Side-chain replacements in a nanobody directed at a DUF6932 family protein

The target is a DUF6932 family protein from Halomonadaceae, possibly a single domain of it: MNISEFELTYVKNAHRLALFEAFLKFVEKADEYLHPYQLAVYGSFITNKPSPGDIDVILQGFVRKDKWDEYSPSILRLDGPIHVKPFITMSMDDVYHLKPIDNVIKNFSNTEENKLRYFDIASYVQITF

The starting binder is a nanobody (VHH), numbered sequentially along its chain: QVQLQESGGGTVQPGGSLKLSCSAAPELVRIIYAMGWFRQAPGQEREFVAGIDRASGKTYYADSVKGRFTISRDNAMNAVYLQMNSVKAEDTAVYYCAAQDSVRRPPYPEYYDYWGQGTQVTVSS

The site is largely helical. Target Ile3, Phe20, Leu24 and Val27 offer nonpolar surface, among the acidic side chains of Glu7, Glu21, Glu28, Asp31 and Glu32. All three CDR loops of the nanobody meet it. Every structure and change in binding described here comes from computation, and none has been observed experimentally. Each mutant is made from the best design so far, called the template, and compared with it.

The R30L/S56A mutant's predicted affinity for the target decreases sharply. In the template, CDR1 Arg30 forms a salt bridge with target Glu7 and hydrogen bonds to the backbone at Glu7 and Val11, while CDR2 Ser56 hydrogen bonds to target Glu28. Leucine and alanine lack the polar groups for these side-chain bonds, and the mutant has no reliable docked model. Either loss could be responsible, and neither replacement is kept.

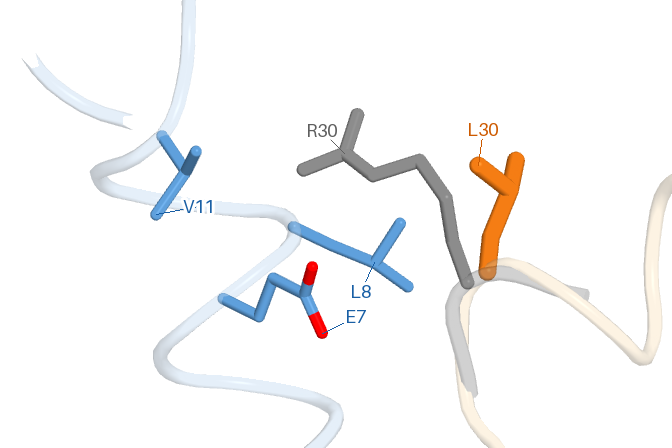
R30L overlaid on the template's pose near target Glu7, Leu8 and Val11, with the old side chain gray, the new one orange and target residues blue. Only one of the repeated predictions is pictured each time, with dashes for its possible hydrogen bonds; some don't hold up in repeat predictions, and the text doesn't count them.

For I31V with D101N, the prediction is that binding is up. CDR1 Val31 rests against target Ser4 and Leu8 as isoleucine did, and CDR3 Asn101, like aspartate, only grazes Ile3 and Ser4. The new contacts lie further along CDR3: Val103 reaches target Phe129, Arg104 pairs with target Asp31, and Arg105 no longer sits close to the like-charged target Arg64. Removing a negative charge may help the loop settle on an acidic surface, though the two replacements are not tested separately. This mutant becomes the template.

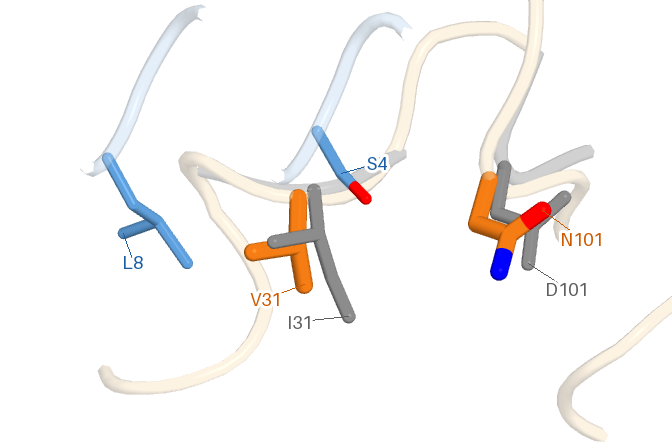
I31V and D101N with target Ser4 and Leu8.

Given N101E, modelled binding drops steeply. Binder Asn101 has only marginal contact with target Ile3 and Ser4, yet with glutamate no credible pose emerges. The lost contacts do not explain this, and neither does charge alone, since the starting design docks with aspartate here. The longer acidic side chain may be harder to accommodate. Asn101 stays.

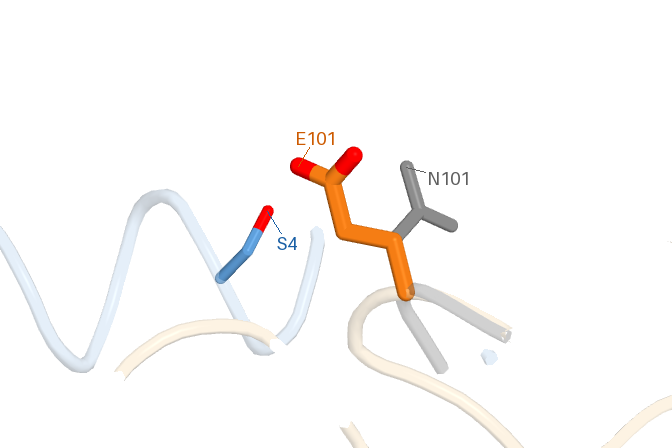
N101E overlaid on the template's pose beside target Ser4.

In the computational screen, Y33N with S102F is predicted to weaken binding greatly. CDR1 Tyr33 lies against target Ile3, Ser4, Phe20 and Leu24, and hydrogen bonds to Glu7 and the Ile3 backbone. Asparagine is too short to do all of this, while phenylalanine adds bulk in CDR3 where Ser102 just brushes target Ile3 and Phe129. The complex is not modelled with confidence, and the pair is dropped.

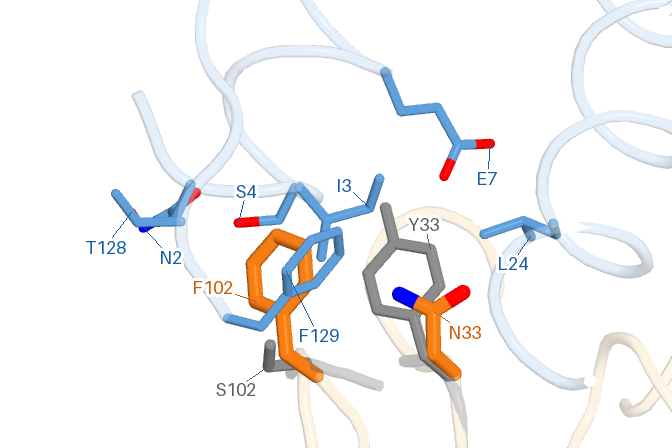
Y33N and S102F overlaid on the template's pose, with target Ile3, Ser4, Glu7, Leu24 and Phe129.

With Y33L alone, predicted affinity decreases markedly. Leucine could in principle suit target Phe20 and Leu24, but it has neither the reach of the tyrosine ring nor its hydroxyl, and no dependable pose is found. This single replacement suggests that hydrophobic character is not enough at binder position 33. The template keeps its tyrosine.

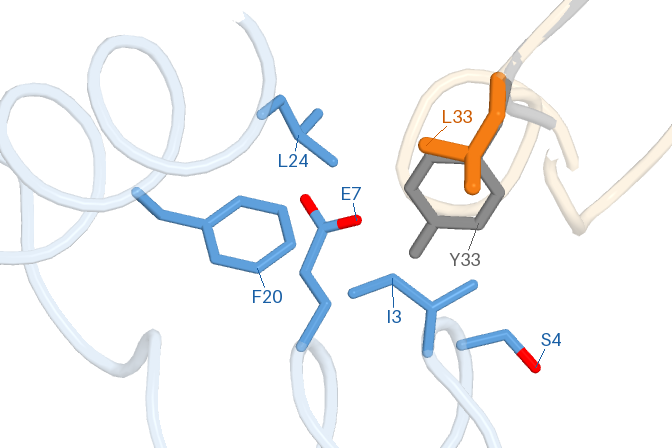
Y33L overlaid on the template's pose among target Ile3, Ser4, Glu7, Phe20 and Leu24.

The computed call for A55F with S102W is that binding is far down. CDR2 Ala55 sits against target Leu24 and Lys25, with its backbone hydrogen bonded to Glu28. That close approach probably leaves little room for a ring, and tryptophan may likewise crowd the space around binder Ser102. Without a trustworthy pose the two effects cannot be told apart, and both replacements are discarded.

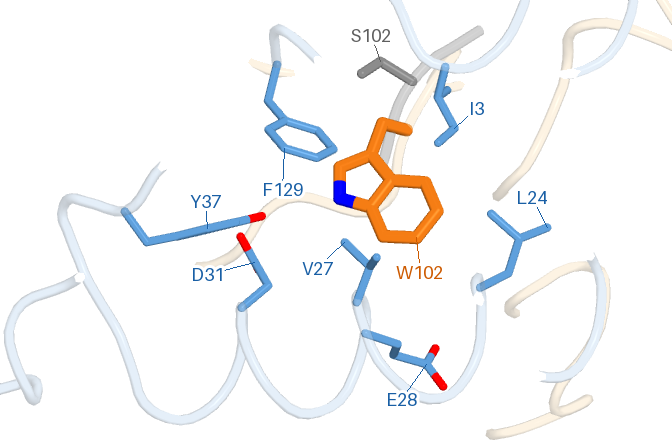
S102W with target Ile3, Leu24, Val27, Glu28, Asp31, Tyr37 and Phe129.

Predicted binding falls a long way with S56N. Binder Ser56 holds target Glu28 through both its backbone and its hydroxyl. Asparagine can also donate hydrogen bonds, but its amide is larger and sits further from the main chain, and the mutant fails to dock convincingly. The geometry of the serine appears to matter, so it is retained.

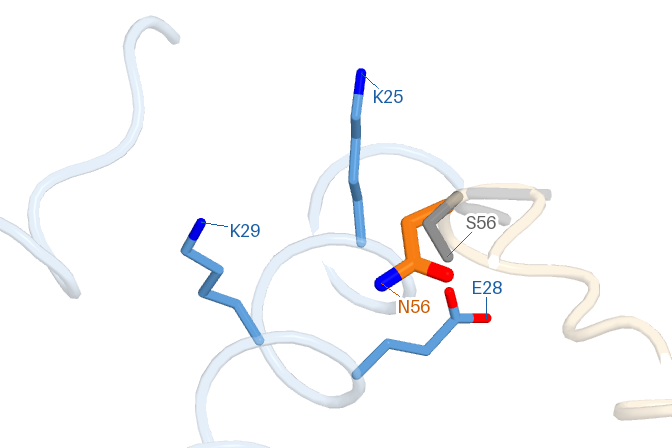
S56N overlaid on the template's pose near target Lys25, Glu28 and Lys29.

A55H together with S102G is predicted to weaken binding severely. Histidine puts another ring where binder Ala55 meets target Leu24 and Lys25, while glycine removes the lightly engaged Ser102 side chain and may loosen CDR3. No reliable complex results. Crowding at position 55 would fit both this mutant and the one with phenylalanine, but each also alters position 102. The template is unchanged.

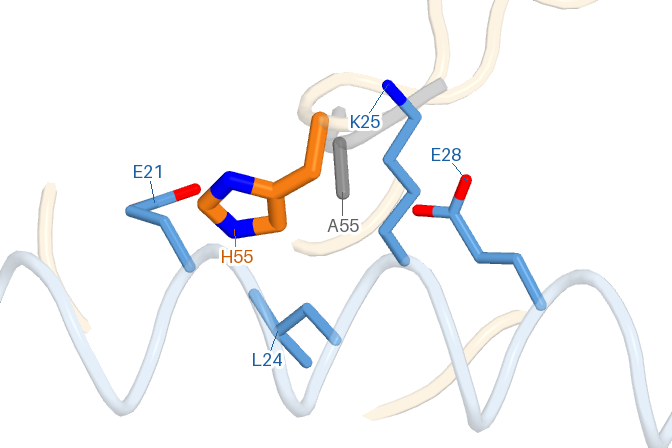
A55H overlaid on the template's pose with target Glu21, Leu24, Lys25 and Glu28.

The R54S/A55R mutant's computed affinity decreases substantially. CDR2 Arg54 forms salt bridges with both target Glu7 and Glu21 and lies along Leu24, which serine is too short to do. Placing arginine one position later preserves net charge, but puts a long cation at a site that adjoins target Lys25. The docking becomes uncertain, suggesting that the location of the charge matters. Neither replacement is carried forward.

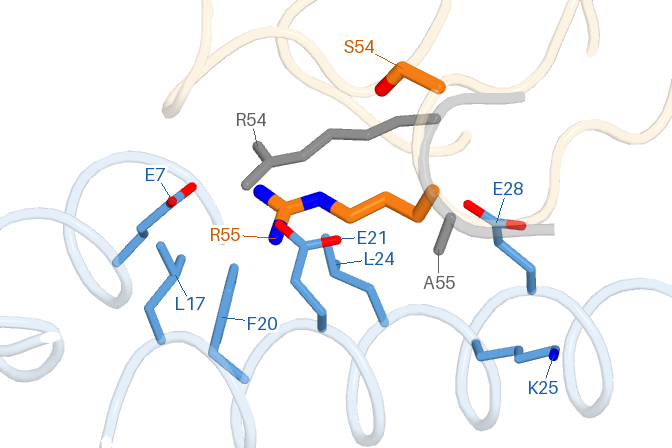
A55R and R54S overlaid on the template's pose, with target Glu7, Glu21, Leu24, Lys25 and Glu28.

For R54K with R104G, the model has binding well down. Lysine keeps the charge of binder Arg54 but lacks the broad guanidinium group suited to spanning target Glu7 and Glu21. Glycine gives up the salt bridge from binder Arg104 to target Asp31, while also removing a positive charge near target Arg64. No credible pose remains and the pair is set aside, without showing whether lysine alone would be tolerated.

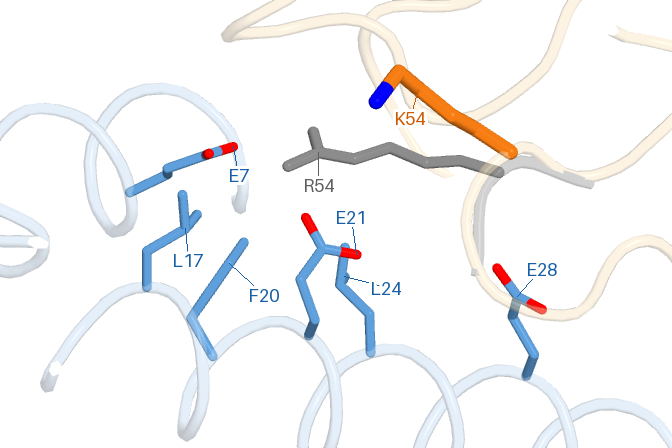
R54K overlaid on the template's pose near target Glu7, Glu21 and Leu24.

Given R30E and R104D, expected binding drops heavily. The template's Arg30 pairs with target Glu7 and its Arg104 with target Asp31, so reversing both charges would turn these attractions into repulsions. Any benefit from an aspartate near target Arg64 seems insufficient, as the mutant has no dependable bound model. Both arginines stay.

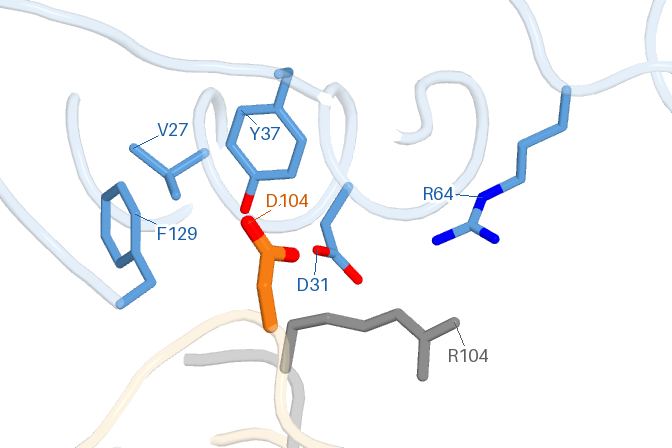
R104D overlaid on the template's pose with target Val27, Asp31, Tyr37, Arg64 and Phe129.

The screen predicts that V31P with R54Y weakens binding greatly. Proline constrains the CDR1 backbone where Val31 touches target Ser4 and Leu8. Tyrosine might cover target Leu24, but cannot supply the salt bridges of binder Arg54 to Glu7 and Glu21. The complex is again unresolved, and the mutant is rejected. Every replacement of Arg54 has fared badly, though always alongside a second change.

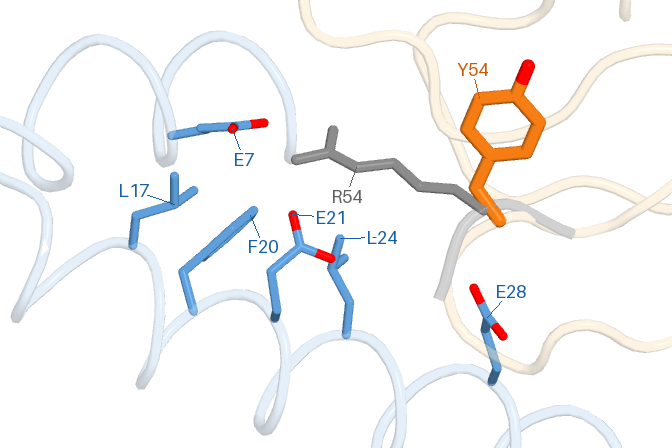
R54Y overlaid on the template's pose near target Glu7, Phe20, Glu21 and Leu24.

The V31T/P109E mutant's predicted affinity increases. Binder Thr31, similar in shape to valine but more polar, keeps the contact with target Ser4 and loses that with Leu8. CDR3 position 109 makes no persistent target contact as either proline or glutamate. Elsewhere in that loop, Asn101 gains a hydrogen bond to target Ser4, Val103 reaches Ile3, and the Arg105 backbone bonds to Asp31. The benefit may come from a shift in how CDR3 sits, but cannot be assigned to either replacement. Both enter the template.

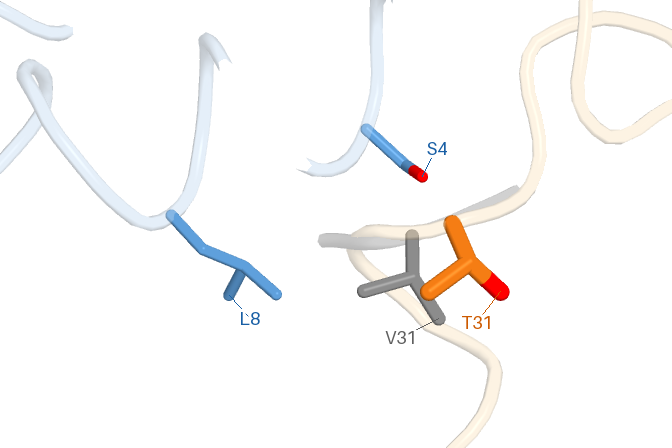
V31T with target Ser4 and Leu8.

The call for Y33V with D53S is that predicted binding is sharply down. CDR2 Asp53 lies against the like-charged target Glu28, so serine should relieve a repulsion. Valine, however, cannot reproduce the packing of binder Tyr33 on target Phe20 and Leu24 or its hydrogen bonding to Glu7, and no convincing pose is obtained. Given the result with leucine, the missing tyrosine is the likelier cause. Neither change is adopted.

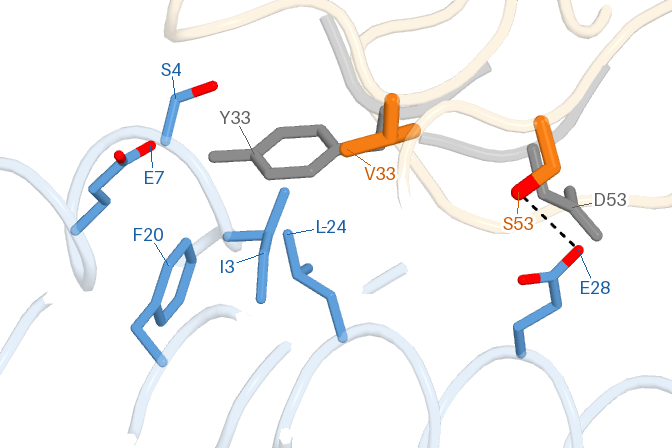
Y33V and D53S with target Ile3, Ser4, Glu7, Phe20, Leu24 and Glu28.

With Y33P, modelled binding falls drastically. Proline removes the ring and hydroxyl that engage target Ile3, Glu7, Phe20 and Leu24, and may also distort the binder's backbone. As with asparagine, leucine and valine, the nanobody cannot be placed reliably, so Tyr33 remains.

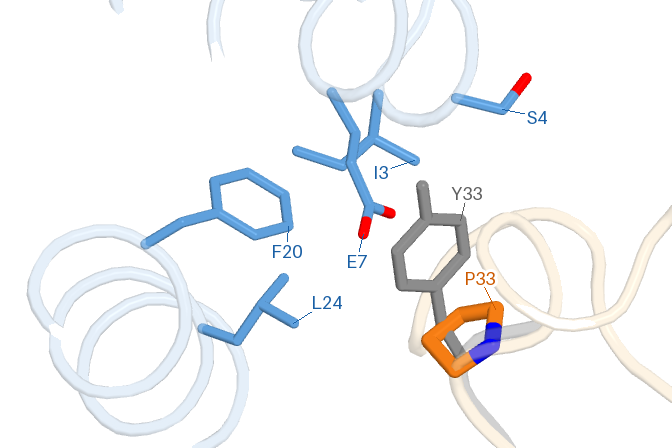
Y33P overlaid on the template's pose among target Ile3, Ser4, Glu7, Phe20 and Leu24.

D53R is predicted to strengthen binding. Binder Arg53 still packs against target Glu28, but without the like-charge pairing of aspartate, and it forms salt bridges with target Asp31 and Glu32. Binder Tyr60 also gains packing and a hydrogen bond with Glu32, while binder Arg105 gives up its packing on Asp31 and Glu32. This single replacement accounts for the gain, most plausibly by matching a long cation to an acidic cluster, and it is kept.

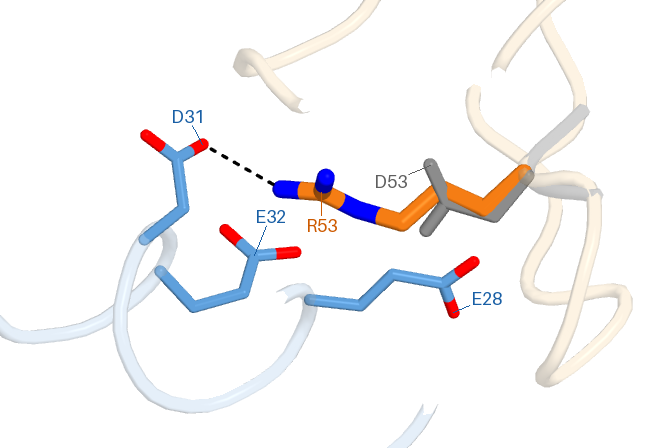
D53R with target Glu28, Asp31 and Glu32.

This mutant is the best design overall. It differs from the start by I31T, D53R, D101N and P109E, has a confidently modelled interface, and is predicted to bind far better.

Its sequence is: QVQLQESGGGTVQPGGSLKLSCSAAPELVRTIYAMGWFRQAPGQEREFVAGIRRASGKTYYADSVKGRFTISRDNAMNAVYLQMNSVKAEDTAVYYCAAQNSVRRPPYEEYYDYWGQGTQVTVSS

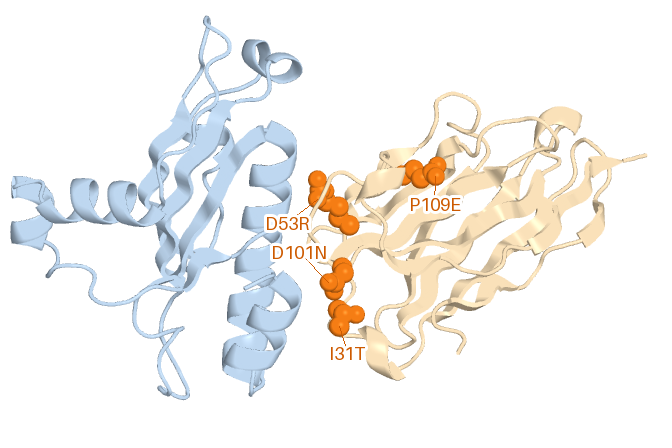
The final complex, with the target pale blue, the binder pale orange and side chains that differ from the start as orange spheres.

The predictions favor a binder that covers the target's nonpolar patch and meets the surrounding acids with well-placed positive charges. Binder position 33 calls for tyrosine, which combines packing on target Ile3, Phe20 and Leu24 with hydrogen bonding to Glu7. Arginine is favored at binder position 53, facing target Asp31 and Glu32, and appears suited to position 54, between Glu7 and Glu21, and position 30, beside Glu7, although those two were only changed in pairs. Small residues fit where CDR2 meets the helix, with Ser56 bonding to target Glu28 and, less certainly, Ala55 against Leu24 and Lys25.

Supporting contacts in the final model come from binder Lys58 and Tyr60 at target Glu32, Thr31 and Asn101 at Ser4, Val103 at Ile3, Val27 and Phe129, Arg104 now at Phe129, and Arg105 at Asp31 and Asp66. The predictions argue against replacing binder Tyr33 with smaller residues, exchanging Ser56 for asparagine, or placing glutamate at position 101. More tentatively, they discourage bulk at positions 55 and 102 and acidic side chains that face the target's own.